We begin with a nanobody of 125 residues, modelled against the bacterial tRNA threonylcarbamoyladenosine biosynthesis protein TsaE.

The target reads: MIVFKQSLKISKEIYKSNSPSQTQKIAAGLAAKIKSGVIALTGSLGAGKTTFTQGFAKGLGITEKVASPTFMLIRQHPIPKLEKNLYHIDLYRLEDPIDIKSLGIEEIINNPENLSLIEWAEKIKDQLPQNTIFVNIKIIAGEKRVIEVESGLV

The starting binder reads: QVQLQESGGGLVQAGGSLRLSCAASGRTDSIRVMGWFRQAPGKEREFVAAIFFNTGSTKYVDSVKGRFTISRDNSKNTVYLEMNSLKPEDTAVYYCGAYVFSSSSGTTVEIEYYWGQGTQVTVSS

This is the structural model for those sequences.
């Protein structure tokens, strides 16, 4: 097997954050690079997934308030400069895959032109597109976080 | 295009029962979920109950489990909230909500949330 000619390319970047504002700055920087596809947020409760989402939306130029969509599980936010929406999906309160499917999430995430940011994405890991960008937020201590961003060719 | 009309609110003694109704009209074939939210004075709107149209699955906030039942009419455009063993803490304006999802021509999706005007439920001790 010719490893260098056929190797899978995986990009992994690690960021350190000492505050919610630093988490938002990291997220805004990623929003400058990522204009389509699926961003899968993972991490424990209170890790800062919604803080990340707010920074990402701000980096896209979205001015309306972005909050976790509690029971309103999917929200769309117009992106002013791209003539398309950010789809913010929060799976925290859903456990049954059949209920998740009934919301139309597959139709959103399987369109490569859409931009989706999914909190608690581990609940649908097997349904995510192959080119999904994974963002894992780890609590270190206090407000300190490690944010791991992994994207791969599949 | 979806209109929601609530009815059935009112004043009731603690321990009593009420049934709320929410009739949906207009473009109803794209409704995926309907449910109830409530807002007490000085508090944020909170989720109460929902029913998923495709599966019939129901969800409830913990404080109402075993006392409230959400159900759907045979017409599939009306949902009910049967509220039993009512407590003064259940006093709120109750809002019906609908989650609408549609996609057209393979690429465009539309996500809409529709709300009723609310119906007052008052539980006296």
């Amino acid at each position: 097997m010719i490893v260098f000619k056929q190797s899978l390319k995986i990009s992994k970047e690690i960021y350190k954050s000492n505050s919610p504002s630093q988490t938002q700055k990291i997220a805004a920087g990623l929003a400058a690079k990522i204009k389509s596809g699926v961003i899968a947020l993972t991490g424990s409760l209170g890790a800062g997934k919604t803080t990340f989402t707010q920074g990402f939306a701000k980096g896209l130029g979205i001015t309306e308030k972005v909050a976790s969509p509690t029971f309103m599980l999917i929200r769309q936010h117009p992106i002013p400069k791209l003539e398309k929406n950010l789809y913010h999906i929060d799976l925290y309160r859903l456990e049954d895959p059949i209920d998740i499917k009934s919301l139309g999430i597959e139709e959103i995430i399987n369109n490569p032109e859409n931009l989706s940011l999914i909190e608690w994405a581990e609940k649908i890991k097997d349904q995510l597109p192959q080119n999904t960008i994974f963002v894992n937020i780890k609590i270190i201590a206090g407000e300190k976080r490690v944010i791991e961003v992994e994207s791969g060719l599949v | 295009q979806v209109q929601l009309q609530e009815s059935g609110g009112g004043l009731v003694q603690a321990g009593g029962s009420l049934r709320l109704s929410c009739a949906a009209s207009g473009r109803t074939d794209s409704i995926r979920v309907m449910g109830w939210f409530r807002q007490a004075p000085g508090k944020e709107r909170e989720f109460v109950a929902a029913i998923f149209f495709n599966t019939g699955s129901t969800k409830y906030v913990d404080s109402v489990k075993g006392r409230f039942t959400i159900s759907r009419d045979n017409s599939k455009n009306t949902v009910y909230l049967e509220m039993n063993s009512l407590k003064p803490e259940d006093t709120a304006v109750y809002y019906c909500g609908a989650y609408v999802f549609s996609s057209s021509s393979g690429t465009t999706v539309e996500i809409e949330y529709y709300w009723g005007q609310g119906t007052q439920v008052t539980v006296s001790s």

Numbering is sequential along each chain, with no antibody scheme. All structures and binding effects here are computed predictions, not experimental measurements.

The binder's Val33, Phe37, Phe47 and Ala50 surround target Phe71. CDR2 lies along the target helix running from Ile98 to Leu103, with several polar side chains facing its Asp99. CDR3 reaches from target Leu103, Glu107 and Ile108 across to the strands bearing Ile74 and Tyr87. This design is our first reference, meaning the best so far, from which each new design is made and against which it is judged.

The model suggests that Phe52Tyr, Asn54Lys and Ile111Leu together leave affinity far lower than before. In the reference, Phe52 rests against target Asp99 and Leu103, Asn54 against target Ser102, and Ile111 against target Ile74 and Tyr87. The variant cannot be placed reliably, so no new contacts tell us which substitution does the harm.

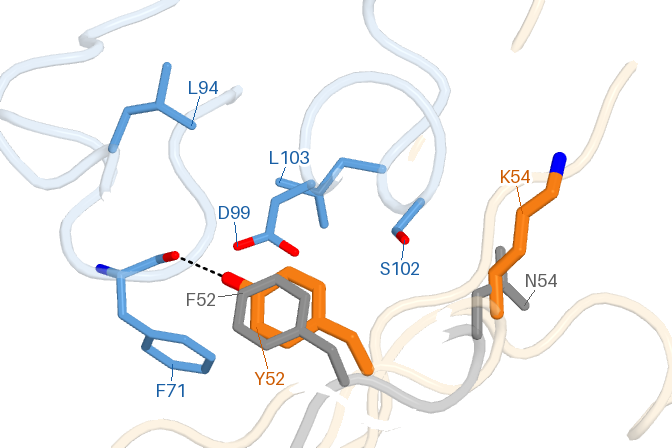
Phe52Tyr and Asn54Lys, with old side chains gray and new ones orange, beside target Asp99, Ser102 and Leu103 in blue. These views use one predicted model apiece and draw its polar contacts as dashes; the text counts only contacts that most of the models share.

With Phe52Leu alone, predicted affinity is greatly diminished versus the reference. Leucine keeps this CDR2 position hydrophobic, yet no dependable binding arrangement emerges. A reasonable inference is that the surface around target Asp99 and Leu103 suits a broad, flat ring better than a smaller, branched side chain.

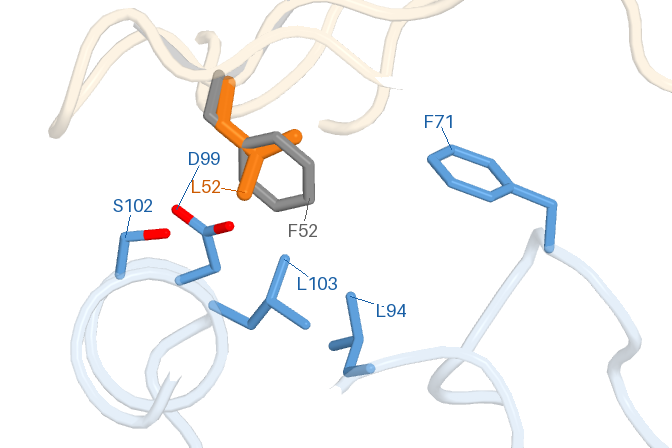
Phe52Leu, overlaid on the reference pose, near target Phe71, Asp99 and Leu103.

Once Phe52Tyr, Phe101Ser, Gly106Asp and Tyr113Asp are introduced, binding is expected to decrease sharply. CDR3 gives up the ring of Phe101, which covered target Gly104, Glu107 and Ile108, and that of Tyr113, which lay against target Met72. Losing that packing is a plausible cause, though the variant's placement is uncertain and the substitutions cannot be separated.

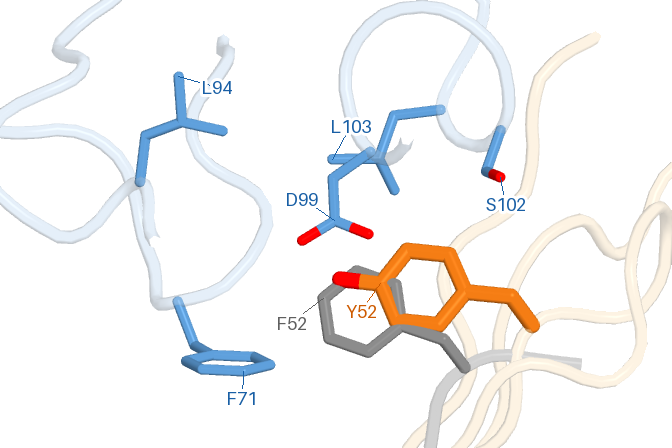
Phe52Tyr with target Phe71, Asp99, Ser102 and Leu103.

The binder is next altered by Ser57Gly, and its modelled grip is loosened. Serine's hydroxyl made a hydrogen bond to target Asp99. Glycine cannot offer that, and it may also make CDR2 more flexible. Either could matter, but the model gives no trustworthy complex to settle the question.

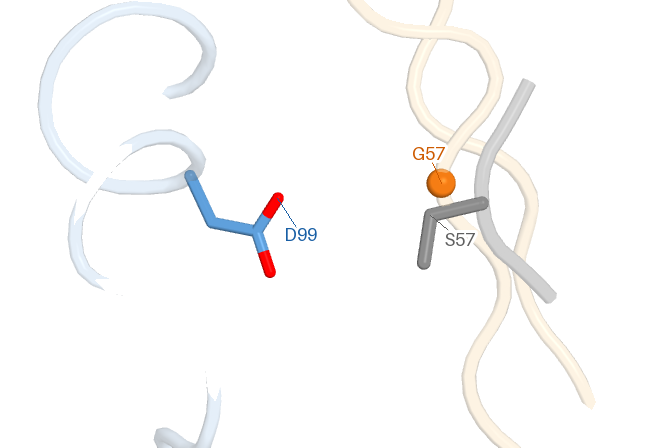
Ser57Gly beside target Asp99.

For Arg32Leu, Thr55Trp and Ile111Ser, the computed call is far worse. Arg32 had bonded to the backbone of target Ser102, and Thr55 to target Asp99. Leucine's side chain cannot hydrogen-bond, tryptophan may crowd the helix, and serine offers little to target Ile74 and Tyr87. These remain possibilities, since the variant finds no clear seat.

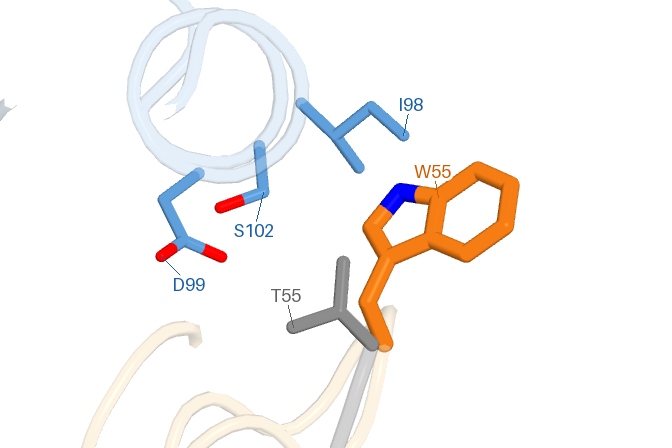
Thr55Trp, superimposed on the reference pose, by target Ile98, Asp99 and Ser102.

The model suggests that Phe52Tyr, Thr108Arg and Val109Met leave affinity higher than before. Tyr52 keeps the ring contacts and adds target Ser102. Arg108 just grazes target Glu83 and Asn85, while Met109 lies against target Glu107 and Ile108 and bonds through its backbone to target Tyr87.

Nearby, binder Glu110 and the backbone of Ile111 gain hydrogen bonds to target Gln76, while Thr55 and Ser57 lose theirs to target Asp99. A better seated CDR3 may outweigh those losses, though no single substitution can take the credit. All three are carried forward in the new reference.

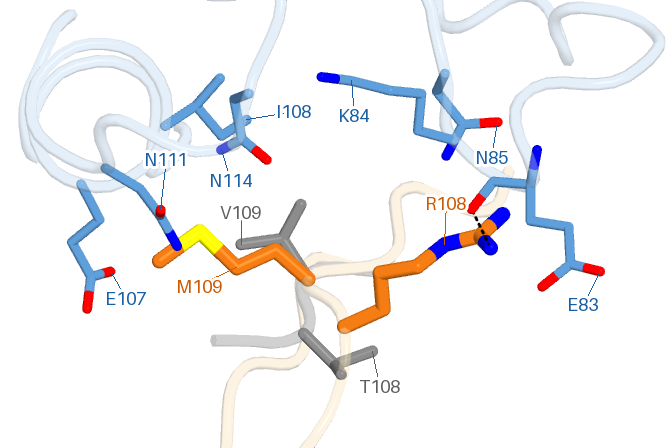
Val109Met and Thr108Arg among target Glu83, Asn85, Glu107 and Ile108.

With Tyr99Phe, Ser103Leu and Tyr113Glu, predicted affinity is much diminished. Lacking the hydroxyl, Phe99 loses the hydrogen bond to the backbone of target Leu103 and sits against target Phe71 and Met72. Leu103 on the binder makes no lasting contact. Glu113 gains a salt bridge to target Arg75 but gives up target Met72 and the Ile74 backbone. The new charge pair apparently cannot pay for these losses.

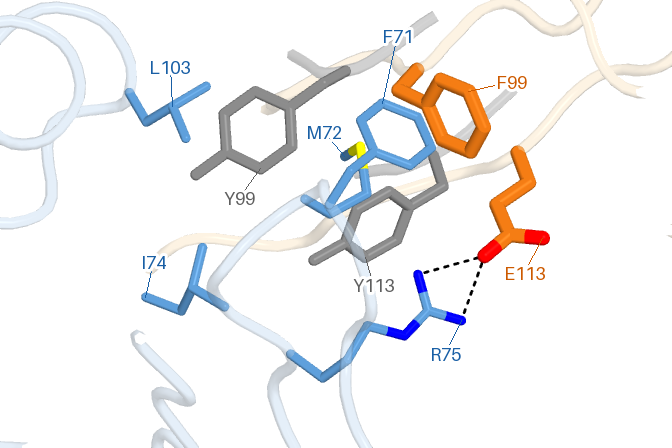
Tyr99Phe and Tyr113Glu with target Met72, Ile74, Arg75 and Leu103.

Once Arg32Ser, Tyr99Lys and Ile111Val are made, binding is expected to fall far below the reference. No reliable complex is found. Lysine would bring a charge to where tyrosine met the target's hydrophobic Met72, Ile74 and Leu103, and Ser32 may be too short to reach the target backbone. The share due to valine is unknown.

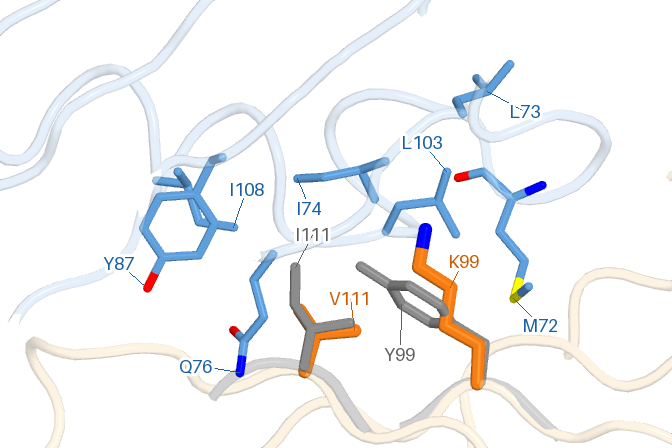
Ile111Val and Tyr99Lys, overlaid on the reference pose, near target Ile74, Gln76, Tyr87 and Leu103.

Now the binder is altered by Tyr52Asn, Asn54Lys, Glu110Leu and Tyr113Asp, and its predicted grip is severely loosened. This removes the rings at 52 and 113, along with the side chains that hydrogen-bonded to target Ser102 and Gln76. Disturbing CDR2 and CDR3 at once may be why the model cannot settle on a placement.

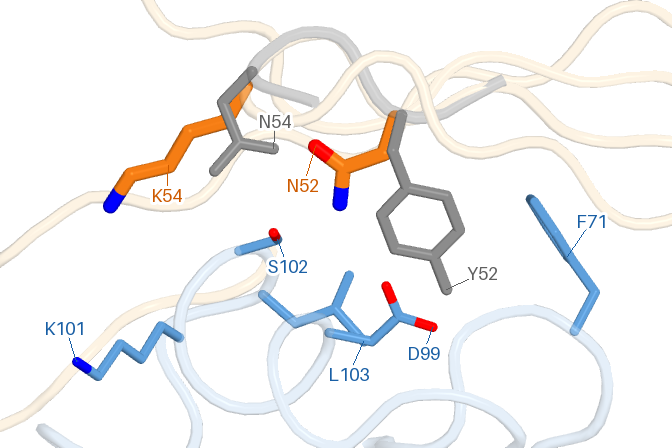
Tyr52Asn and Asn54Lys, set onto the reference pose, beside target Asp99, Ser102 and Leu103.

For Gly35Tyr, the computed call is better. Glycine at this CDR1 position had no steady partner. Tyrosine reaches target Met72, and the binder's framework Trp115 now meets that methionine too. Because the substitution comes alone, it earns the credit, probably by filling empty space beside a hydrophobic side chain. Tyr35 joins the reference.

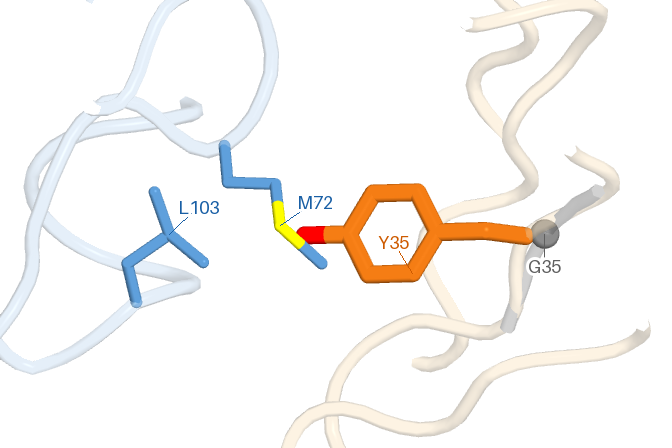
Gly35Tyr with target Met72 and Leu103.

The model suggests that Arg32Val, Tyr99Pro, Phe101Leu and Ile111Asn leave affinity far lower. The side chains that bonded to the backbone of target Ser102 and Leu103 are gone. Proline may also distort the base of CDR3, and asparagine is a polar replacement beside target Ile74 and Ile108. Without a credible bound structure, we cannot divide the blame.

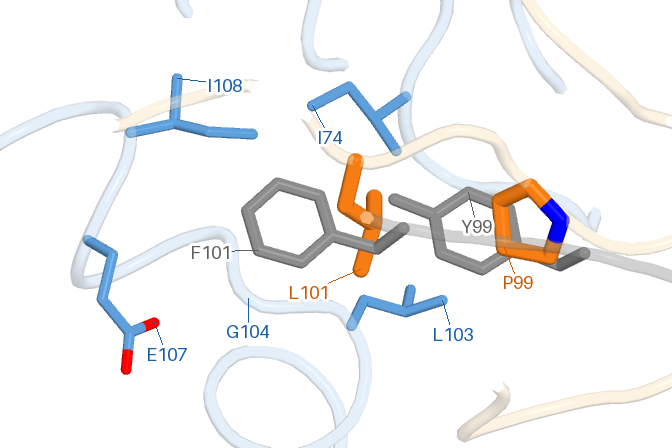
Phe101Leu and Tyr99Pro near target Ile74, Leu103, Glu107 and Ile108.

With Val33Met, Ile111His and Tyr113Trp, predicted affinity is diminished. The binder shifts on the target. Met33 reaches target Met72 and Leu103, and His111 bonds to target Glu107, but the backbone-mediated bonds from positions 111 and 113 to target Gln76 and Ile74 disappear. Binder Tyr52 also leaves target Ser102 and Leu103. The new contacts seem a poor exchange for the original seating.

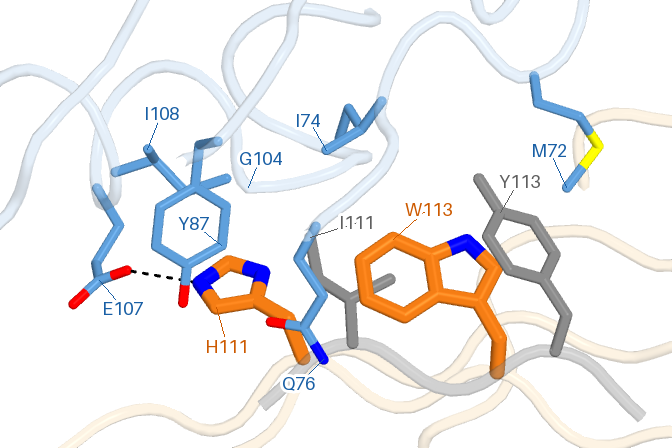
Ile111His and Tyr113Trp among target Ile74, Gln76, Tyr87 and Glu107.

Once Tyr35Phe, Tyr52Phe, Thr55Phe and Phe101Ile are in place, binding is expected to decrease steeply. The rings at 35 and 52 keep their partners, and Phe55 adds target Lys101. However, Ile101 retains only target Gly104, losing Glu107 and Ile108, and binder Trp115 parts from target Met72. Those losses may contribute, though the contacts hardly explain so large a drop.

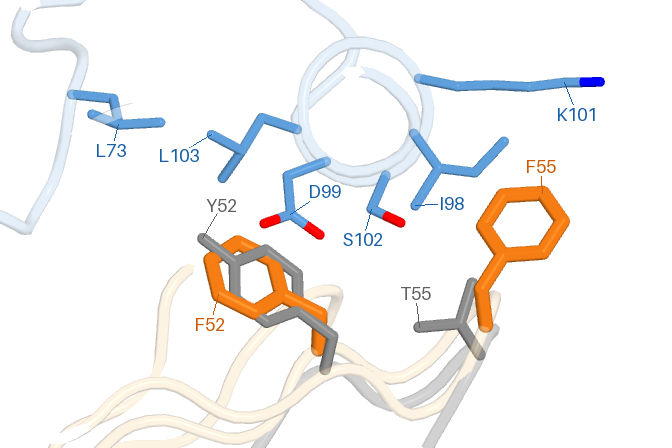
Tyr52Phe and Thr55Phe beside target Ile98, Asp99, Lys101 and Leu103.

The binder is then altered by Tyr35Gly, Tyr52Ile, Tyr99Gly and Met109Ile, and its modelled grip is greatly loosened. The rings that met target Met72, Ile74 and Leu103 from positions 35, 52 and 99 are stripped away, and no convincing complex remains. That fits the single substitutions at 35 and 52, and tells us little about isoleucine at 109.

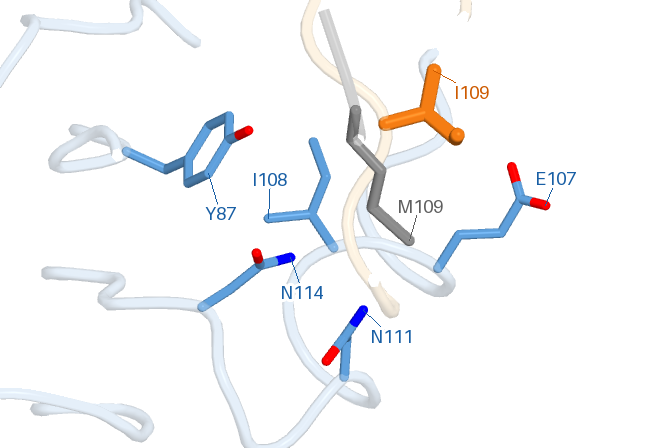
Met109Ile, overlaid on the reference pose, near target Tyr87, Glu107 and Ile108.

For Ser57Arg, Phe101Tyr, Glu110Asn and Ile111Val, the computed call is better. Where serine only brushed target Asp99, the long, positive Arg57 forms salt bridges with target Asp96 and Asp99. Tyr101 keeps the ring's packing and adds a hydrogen bond to target Glu107, which binder Ser103 now bonds to as well.

Asn110 hydrogen-bonds to target Gln76 and Tyr87. The smaller Val111 lets go of target Ile74 and Ile108 but keeps its backbone bond to Gln76, and binder Lys59 loses a salt bridge to target Glu95. Better polar matching overall may explain the gain, which belongs to the group. All four enter the reference.

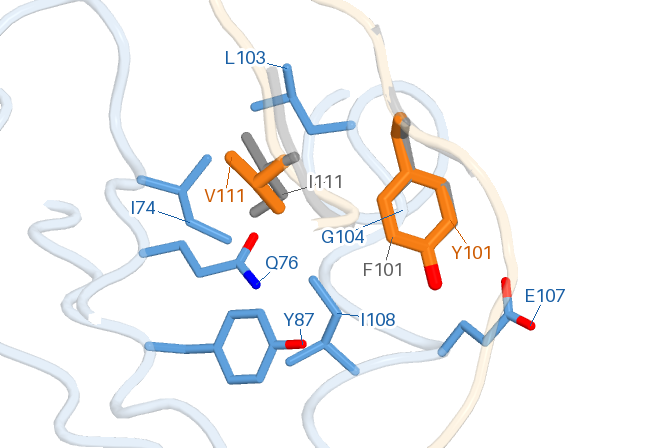
Ile111Val and Phe101Tyr with target Gln76, Tyr87, Glu107 and Ile108.

The model suggests that Tyr99Met leaves affinity far lower than before. Methionine still touches target Leu103, but loses the hydrogen bond to its backbone and the contact with target Ile74. Binder Tyr101 takes up that backbone bond while releasing its bond to target Glu107, and binder Arg32 and Ser103 lose their hydrogen bonds. Hydrophobicity alone appears insufficient here, and the tyrosine may help organize its neighbours.

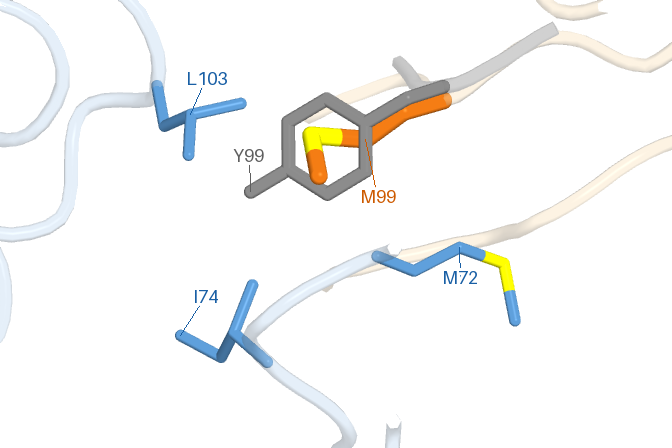
Tyr99Met beside target Met72, Ile74 and Leu103.

The best design overall therefore carries Gly35Tyr, Phe52Tyr, Ser57Arg, Phe101Tyr, Thr108Arg, Val109Met, Glu110Asn and Ile111Val. It is predicted to be far better than the start, and its interface is modelled with confidence.

Its sequence is: QVQLQESGGGLVQAGGSLRLSCAASGRTDSIRVMYWFRQAPGKEREFVAAIYFNTGRTKYVDSVKGRFTISRDNSKNTVYLEMNSLKPEDTAVYYCGAYVYSSSSGTRMNVEYYWGQGTQVTVSS

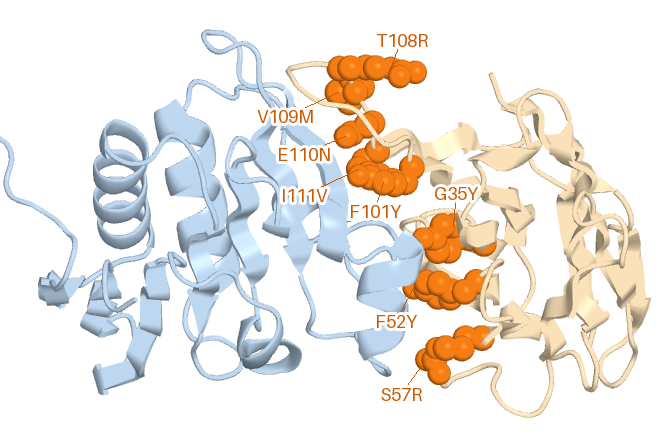
The whole final complex, with the target pale blue, the binder pale orange and the side chains that differ from the start as orange spheres.

So what does this target want? The predictions favor aromatic side chains against its Phe71, Met72, Ile74 and Leu103. The clearest evidence comes from single substitutions in the binder: tyrosine at 35 to reach target Met72, a ring at 52 against the helix, and tyrosine at 99 for both packing and a bond to the target backbone. Binder Phe37, Phe47, Tyr113 and Trp115 complete that surface.

Around it, the predictions favor well matched polar groups, although the evidence comes mostly from combined substitutions. These are arginine at 57 for target Asp96 and Asp99, tyrosine at 101 for target Glu107, asparagine at 110 for target Gln76 and Tyr87, and arginine at 32 for the backbone of target Ser102. Valine or isoleucine at 111 supports a backbone bond to target Gln76. The predictions disfavor replacing the interface rings with aliphatic, small or charged residues, putting glycine at 57, and gaining new contacts at the price of the backbone hydrogen bonds that seem to hold CDR3 in place.